The target is a metal dependent phosphohydrolase from Paenibacillus curdlanolyticus, and the binder is an antibody Fv with a heavy chain (HC) and a light chain (LC).

Target sequence: MIPLSTLTKAILIATEIHDGQTDKGGNPYILHPLRLLTKASTEDERIVAVLHDVLEDTSYRLQDLVTDGFSQSILDALTALTKLEGESYESFIVRIKQNELATKVKILDIADNMDISRIPTPSEQDIKRIEKYQQALRILYR

Starting binder: VH: QVQLQESGPGLVAPSQSLSITCTVSGFSLETHYVNWVRQPPGKGLEWLGMIGRVGTTHYNSALKSRLSISKDNSKSQVFLKMNSLHTDDTARYYCARSWKGNMAYWGQGTTVTVSS VL: DIVLTQSPASLSASVGETVTITCRASGNIKGHLAWYQQKQGKSPQLLVYYKGKLADGVPSRFSGSGSGTQYSLKINSLQPDDFGSYYCQHNYDYPNTFGGGTKLEIK

A model of the two together, with the target as the first chain:
Amino acid sequence: MIPLSTLTKAILIATEIHDGQTDKGGNPYILHPLRLLTKASTEDERIVAVLHDVLEDTSYRLQDLVTDGFSQSILDALTALTKLEGESYESFIVRIKQNELATKVKILDIADNMDISRIPTPSEQDIKRIEKYQQALRILYR
Amino acid sequence: QVQLQESGPGLVAPSQSLSITCTVSGFSLETHYVNWVRQPPGKGLEWLGMIGRVGTTHYNSALKSRLSISKDNSKSQVFLKMNSLHTDDTARYYCARSWKGNMAYWGQGTTVTVSS
Amino acid sequence: DIVLTQSPASLSASVGETVTITCRASGNIKGHLAWYQQKQGKSPQLLVYYKGKLADGVPSRFSGSGSGTQYSLKINSLQPDDFGSYYCQHNYDYPNTFGGGTKLEIK
């Protein structure tokens, strides 16, 4: 019997947690973290990328990550990537900037969210959202 | 097709140890958690502990010193051991698979009587 | 450890009535509460979990609600098959403790 690699375990968890969720275009939500995973450079970045939303308003807890054997580095990055109750977007980005692994993954996340080719008819609201993302990227790249 | 089946000794003397085996099918012990829960006759449910995907265990605080949970992934078996039995340990013992902390699949349970 | 206080301990009701069972936690469990039904001589069955979501196959006349430390299970239009015992359990942190149970009896 061959044990599951850490990356395989992360992929399984993400698919379990996001099963049945859809994005704004009606596509399976799991495709978003999977796209981020393919663009990440290191194994830790891949693990954090695929798991980046599992703590966001789901039944999966930080204690579950501990129980599942993820490293403190992974736990810290995922915690940083999870928006706090009442936190402004700007404060969230500033807090993410303090964690190098989280920053690298957030850059991938924003880039995927800004992909205009997946927005069938961009509204003025969509353009303003893209501007917000560009401002966030300027903070994260500093 | 998810199934869990408990197998235990039935009758055990006080001060001895209890060993119960949970045999599972329809899922991998590497992907899901298994919990142990007991129910004394006429009483409520008491969570005993669990074993996670990678073998991490958590236990009921009051029973922790007497409990041990382990598993054999290749045999699809989870083991509960309880030492220093008392007559108060008489109960129906269940294993249950959990996902996201919720126990959607339960075994039928096995009754263990602790008596002279 | 988080302690769950379930009330009432027992409850009598007629078919067609609506009943509510409550569960109070000793600390904030942020919606991580499940409800189980146990019929006489049977294993428990999951009814409701995280923030009131219904388990597969559970009729919509069951609903869970609550936040923070206070939670409830509501059963609309009781059916004969609904009589039995009900337990809350939290899964916010370990240990995952159960409430003391509520026995729901006909009449």

Residues are numbered sequentially along each chain. The site combines two helical stretches, Lys9 to Ile17 and Gln63 to Asp68, with nearby loops that include Met1 to Leu4, Asp19 and Asp57 to Arg61. It mixes greasy residues (Ile2, Leu4, Leu12, Ile13) with acidic ones (Glu16, Asp19, Asp57, Asp64, Asp68). In the starting model, the heavy chain covers both helices, while the light chain sits mostly over the 57 to 61 loop.

All structures and binding outcomes here are computed predictions; nothing has been measured. The starting design is the first baseline, and a mutation is carried forward only when its variant becomes the new baseline.

## Trial 1: HC Glu30 and LC Tyr50

How should the variant with aspartate in place of HC Glu30 and arginine in place of LC Tyr50 be ranked against the baseline in binding the target?

Result: Below it, by prediction. HC position 30, in CDR-H1, has only marginal contact before and after. In CDR-L2, LC Tyr50 packs against target Asp57, Thr58 and Ser59 and hydrogen-bonds to the backbone of Thr58. Arginine keeps that hydrogen bond but none of the packing, and neighboring LC Lys51 loses its salt bridge with Asp57. Losing the aromatic packing probably contributes, though two mutations came together. The baseline stays.

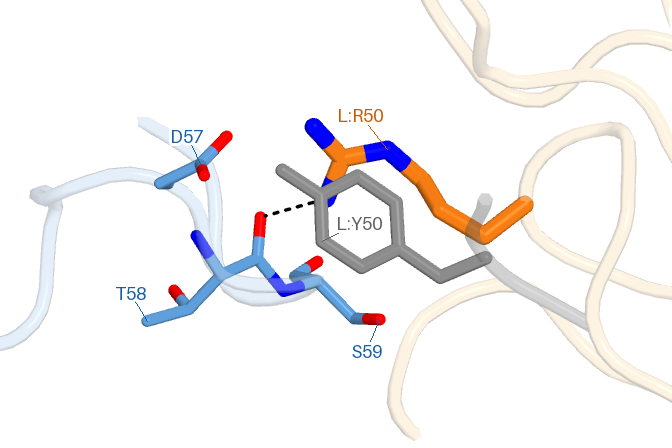
Arginine in place of LC Tyr50, with the old side chain gray, the new one orange, and target Asp57, Thr58 and Ser59 blue. Here and below, any dashes link polar atoms that lie close in one sampled model; the text follows the consensus of the predictions, so the two can differ.

## Trial 2: HC Tyr33 and HC Val54

Does the variant with phenylalanine in place of HC Tyr33 and serine in place of HC Val54 gain or lose affinity for the target compared with the baseline?

Result: It is predicted to lose a great deal. In the baseline, HC Tyr33 (CDR-H1) packs on target Thr67 and Asp68 and hydrogen-bonds to Asp68, while HC Val54 (CDR-H2) packs on Asp68. The model finds no reliable placement for the variant, so its new contacts can't be read. Phenylalanine has no hydroxyl, so it cannot replace tyrosine's hydrogen bond, which may be part of the loss. The pair leaves the shares unresolved, and the baseline stays.

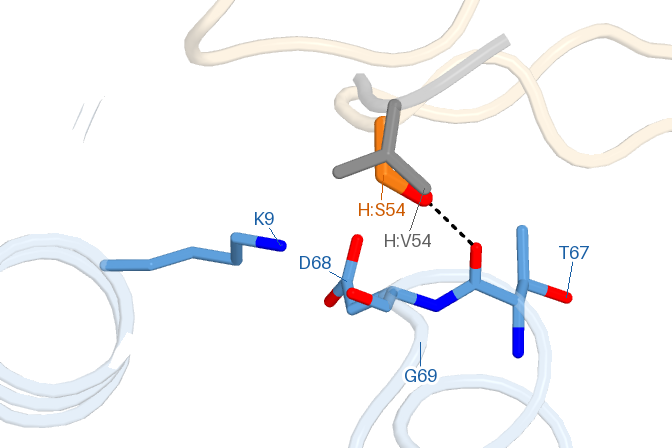
Serine in place of HC Val54, with target Lys9, Thr67, Asp68 and Gly69.

## Trial 3: HC Val54

Does the variant with threonine in place of HC Val54 lose affinity for the target?

Result: Yes, a large loss is predicted. This mutation stands alone, so the drop belongs to position 54. Valine packs on target Asp68 in the baseline; with threonine, the model again cannot place the binder dependably. The two side chains are close in size, so the likeliest difference is polarity: threonine puts a hydroxyl where valine is purely greasy. The baseline stays.

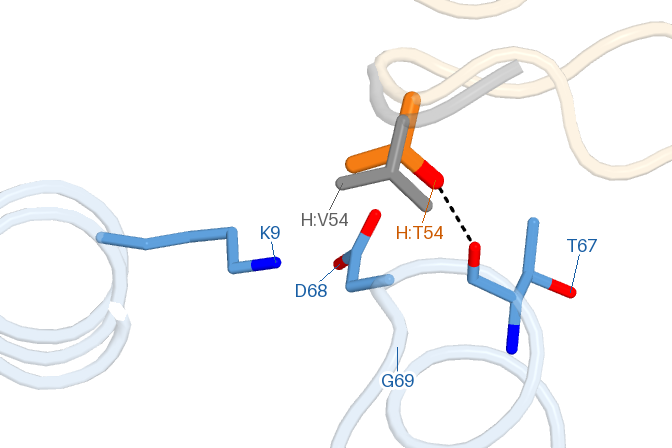
Threonine in place of HC Val54, with target Lys9, Thr67, Asp68 and Gly69.

## Trial 4: HC Arg53 and LC Tyr94

How should the variant with phenylalanine in place of HC Arg53 and arginine in place of LC Tyr94 be ranked against the baseline?

Result: Far below it, by prediction. HC Arg53, in CDR-H2, packs on target Ile13 and Asp68 and forms a salt bridge with Asp68. LC Tyr94, in CDR-L3, packs on Gln63. The variant has no trustworthy modelled pose. Phenylalanine carries no charge and cannot form the salt bridge to Asp68, a plausible cause, but the arginine at LC position 94 may also matter. The baseline stays.

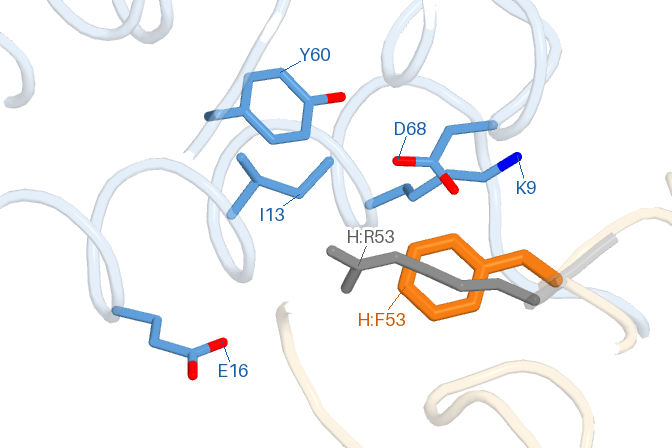
Phenylalanine in place of HC Arg53, with target Lys9, Ile13, Glu16, Tyr60 and Asp68.

## Trial 5: HC His58 and LC Asp93

Does the variant with glutamine in place of HC His58 and tyrosine in place of LC Asp93 gain or lose affinity for the target?

Result: It loses affinity heavily, according to the prediction. HC His58, in CDR-H2, hydrogen-bonds to target Thr67; LC Asp93, in CDR-L3, only grazes Gln63. No dependable pose emerges for the variant. Glutamine can also hydrogen-bond, so the known contacts don't explain the size of the drop or say which mutation causes it. The baseline stays.

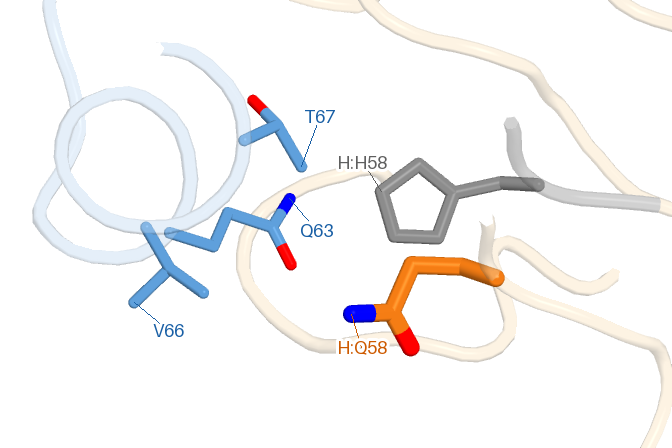
Glutamine in place of HC His58, with target Gln63, Val66 and Thr67.

## Trial 6: HC Gly52 and LC Tyr94

Does the variant with threonine in place of HC Gly52 and asparagine in place of LC Tyr94 lose affinity for the target?

Result: Yes, and the predicted loss is large. HC Gly52, in CDR-H2, lies close to target Thr67 with hardly any contact, while LC Tyr94 packs on Gln63. The variant's pose is too uncertain to interpret. Threonine adds bulk where glycine has no side chain, so crowding is possible, but the paired mutation prevents a firm assignment. The baseline stays.

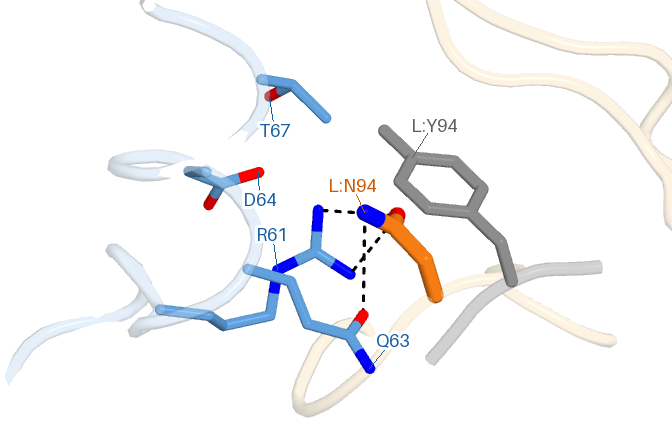
Asparagine in place of LC Tyr94, with target Arg61, Gln63, Asp64 and Thr67.

## Trial 7: HC Glu30

How should the variant with lysine in place of HC Glu30 be ranked against the baseline?

Result: Above it, by prediction. Glutamate has only a glancing contact with target Leu4. Lysine packs on Leu4 and hydrogen-bonds to the backbone of Ile2. Nearby, HC Thr31 now packs on Leu12, and HC Lys100 packs on Glu16 and bonds to it through its own backbone, while HC Trp99 gives up its packing on Glu16. Lysine's longer side chain probably helps it engage the target's first residues. It is carried forward in the new baseline.

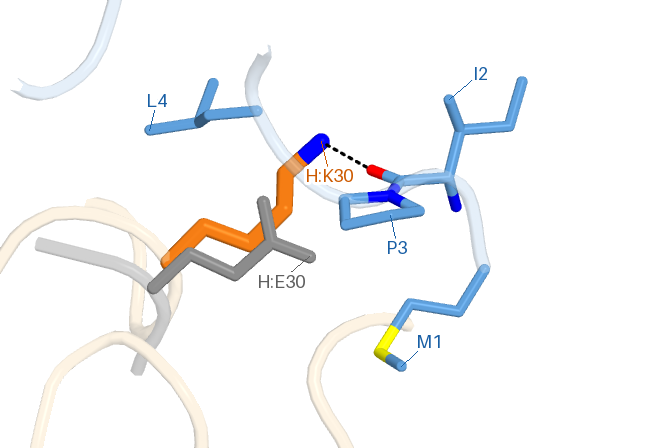
Lysine in place of HC Glu30, with target Met1, Ile2, Pro3 and Leu4.

## Trial 8: HC Thr31 and HC Gly101

Does the variant with leucine in place of HC Thr31 and methionine in place of HC Gly101 gain or lose affinity for the target?

Result: It is predicted to gain. In CDR-H1, threonine packs on target Leu12; leucine packs on both Leu4 and Leu12. In CDR-H3, glycine hardly meets Ser59, whereas methionine packs on Ser59, Tyr60 and Asp64. Larger greasy side chains plausibly bury more surface at both places, though the trial cannot divide the credit. Both mutations join the baseline.

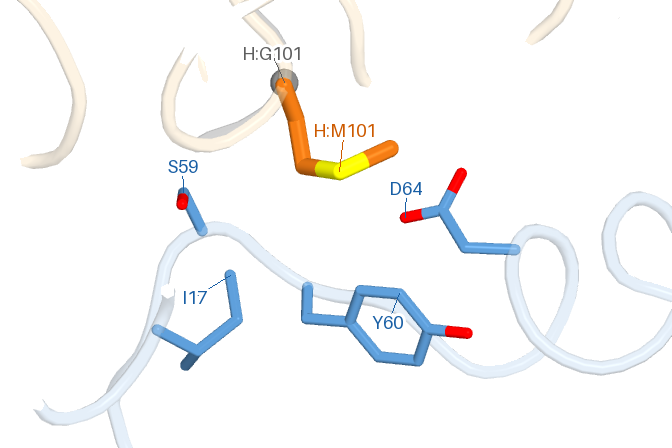
Methionine in place of HC Gly101, with target Ile17, Ser59, Tyr60 and Asp64.

## Trial 9: HC Met101

Does the variant with aspartate in place of HC Met101 lose affinity for the target?

Result: Yes, with a large predicted loss from this one mutation. Methionine's packing on target Ser59, Tyr60 and Asp64 shrinks to a faint contact with Ser59. HC Leu31 also loses Leu12, and HC Lys100 loses hydrogen bonds to Glu16 and to the backbone of Asp19. New contacts from HC Trp99 and LC Tyr50 don't compensate. Aspartate is short and negatively charged, a likely poor fit beside Asp64. Methionine stays in the baseline.

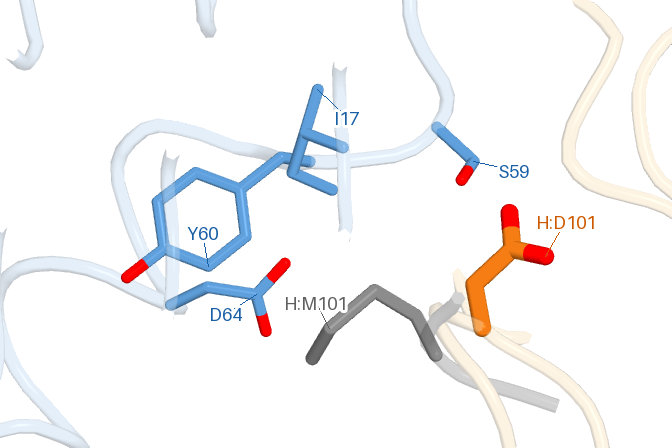
Aspartate in place of HC Met101, with target Ile17, Ser59, Tyr60 and Asp64.

## Trial 10: LC Tyr50 and LC Asp93

How should the variant with aspartate in place of LC Tyr50 and asparagine in place of LC Asp93 be ranked against the baseline?

Result: About level, by prediction. Tyrosine packs on target Asp57, Thr58 and Ser59; aspartate packs only on Ser59 but also hydrogen-bonds to it. LC position 93 stays peripheral. LC Lys51 loses its salt bridge with Asp57, while HC Asn102 gains a hydrogen bond to Ser59. The new polar contacts may offset what is lost. The baseline stays.

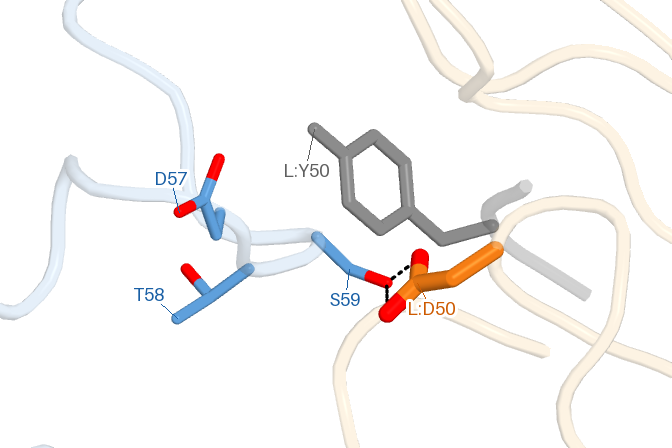
Aspartate in place of LC Tyr50, with target Asp57, Thr58 and Ser59.

## Trial 11: LC Tyr50 and LC Tyr94

Does the variant with glutamine in place of LC Tyr50 and valine in place of LC Tyr94 gain or lose affinity for the target?

Result: Neither; predicted affinity is roughly conserved. Glutamine packs on target Thr58 and hydrogen-bonds to the backbone of Asp57. Valine has no lasting contact, so tyrosine's packing on Gln63 disappears. The LC Lys51 salt bridge with Asp57 goes too, as does HC Lys30's packing on Met1, while HC Trp99 gains packing on Glu16. Glutamine's remaining contacts may soften the losses. The baseline stays.

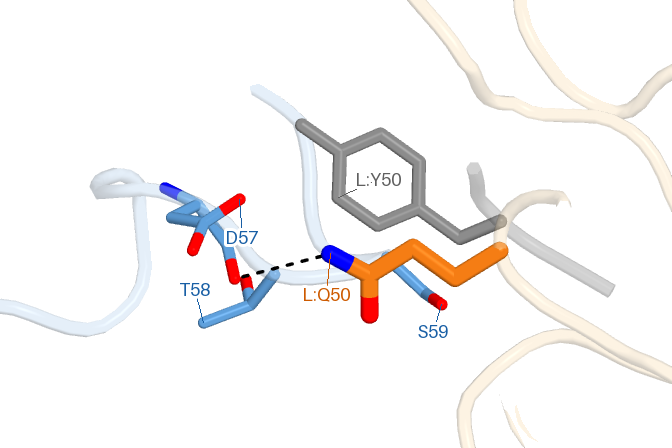
Glutamine in place of LC Tyr50, with target Asp57, Thr58 and Ser59.

## Trial 12: HC Ser98 and HC Trp99

Does the variant with threonine in place of HC Ser98 and arginine in place of HC Trp99 lose affinity for the target?

Result: No, it is predicted to gain affinity. Both positions are in CDR-H3. Position 98 has no lasting target contact before or after. Tryptophan only skims Glu16, whereas arginine forms a salt bridge with target Asp19, and HC Lys100 now packs on Asp19 as well. Positive charge suits this acidic patch, a probable reason for the gain, although the mutations were not separated. Both are carried forward.

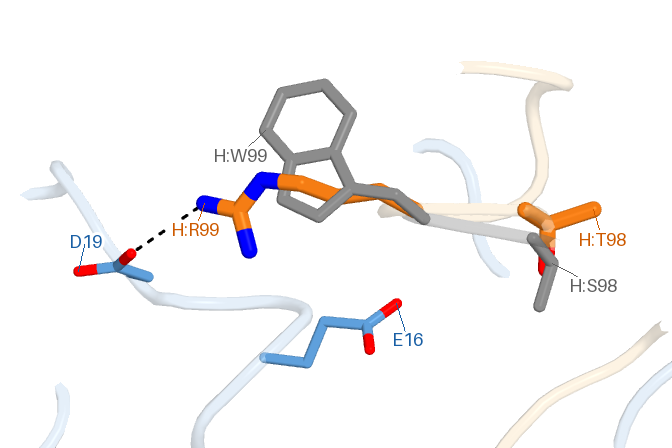
Arginine in place of HC Trp99 and threonine in place of HC Ser98, with target Glu16 and Asp19.

## Trial 13: HC Lys100 and LC His32

How should the variant with tyrosine in place of HC Lys100 and phenylalanine in place of LC His32 be ranked against the baseline?

Result: Below it, by prediction. HC Lys100 packs on target Glu16 and Asp19, and its side chain hydrogen-bonds to the backbone of Asp19. Tyrosine keeps the packing on Glu16 and hydrogen-bonds to Asp19, but no longer packs there. The backbone bonds from position 100 to Glu16 and Ser59 survive. In CDR-L1, phenylalanine packs on Ser59 and Arg61 just as histidine does. HC Lys30 and HC Arg53 even gain contacts, with Leu4 and Glu16. Losing lysine's positive charge near two acids may explain the drop. The baseline stays.

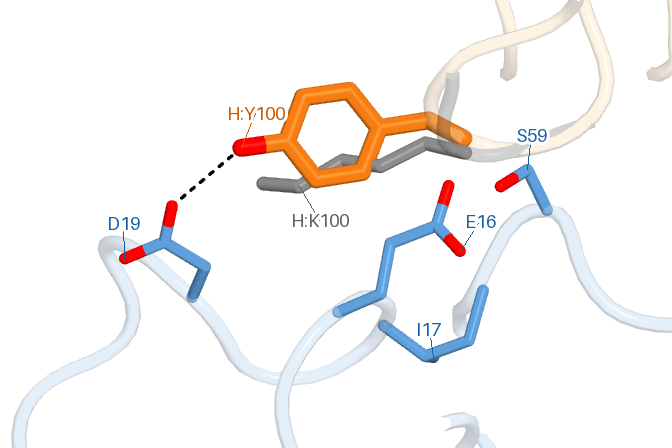
Tyrosine in place of HC Lys100, with target Glu16, Ile17, Asp19 and Ser59.

## Trial 14: HC Lys30 and LC Tyr94

Does the variant with aspartate in place of HC Lys30 and serine in place of LC Tyr94 gain or lose affinity for the target?

Result: Neither; the prediction puts it about level. Lysine packs on target Met1 and hydrogen-bonds to the backbone of Ile2; aspartate packs on Leu4 instead. Serine drops tyrosine's packing on Gln63 and finds no lasting contact. The new packing on Leu4 may cover part of the loss, but the contacts don't fully explain the tie. The baseline stays.

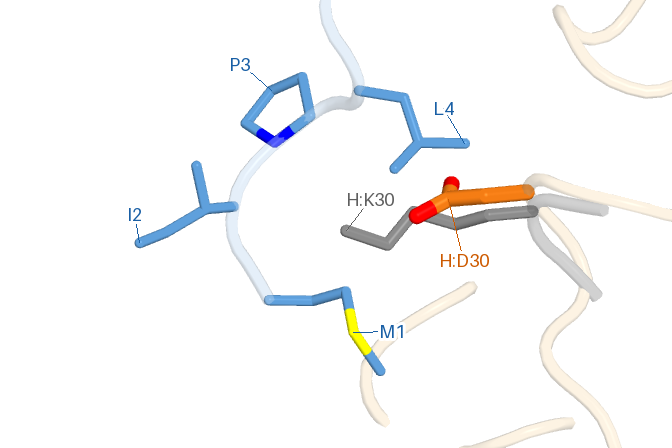
Aspartate in place of HC Lys30, with target Met1, Ile2, Pro3 and Leu4.

## The best design

The overall best is the baseline set in trial 12, predicted to bind far better than the start. On the heavy chain it carries Lys30, Leu31, Thr98, Arg99 and Met101; the light chain is unchanged.

Final binder: VH: QVQLQESGPGLVAPSQSLSITCTVSGFSLKLHYVNWVRQPPGKGLEWLGMIGRVGTTHYNSALKSRLSISKDNSKSQVFLKMNSLHTDDTARYYCARTRKMNMAYWGQGTTVTVSS VL: DIVLTQSPASLSASVGETVTITCRASGNIKGHLAWYQQKQGKSPQLLVYYKGKLADGVPSRFSGSGSGTQYSLKINSLQPDDFGSYYCQHNYDYPNTFGGGTKLEIK

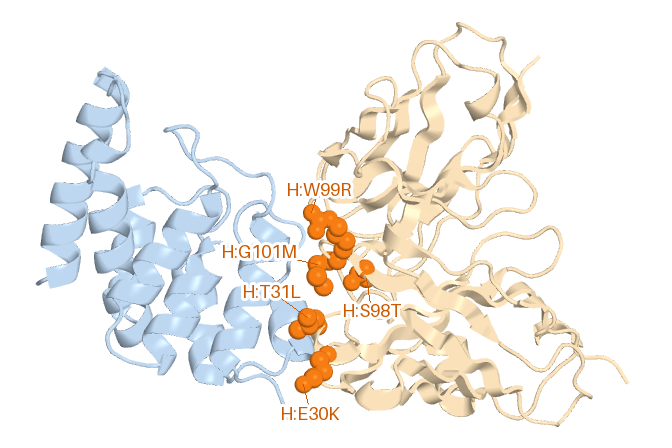
The whole final complex, with the target pale blue, the binder pale orange, and side chains that differ from the start shown as orange spheres.

## What this target wants from a binder

The predictions favor a heavy chain that does most of the work. At HC position 54, they favor a compact greasy side chain against Asp68: threonine alone is costly. At HC position 101, methionine suits Ser59, Tyr60 and Asp64, and aspartate is clearly disfavored. Leucine at HC position 31 fits the greasy Leu4 and Leu12, though it was tested only alongside methionine 101.

Positive charge appears useful near the acids: arginine at HC position 53 for Asp68, arginine at 99 for Asp19, and lysine at 100 for Glu16 and Asp19. Each of these rests on paired mutations. Keeping HC Tyr33, His58 and Gly52 is also the cautious choice, since every variant that changed them fared far worse, again in pairs.

Lysine at HC position 30 improves on glutamate, yet aspartate later came out level in a pair, so the need for positive charge there is unproven. The light chain looks more forgiving. At LC position 50, aspartate and glutamine held level in pairs, while arginine appeared in a worse one. At LC position 94, valine and serine were tolerated in pairs, but arginine and asparagine appeared only in variants that fared far worse, so their own effects remain open.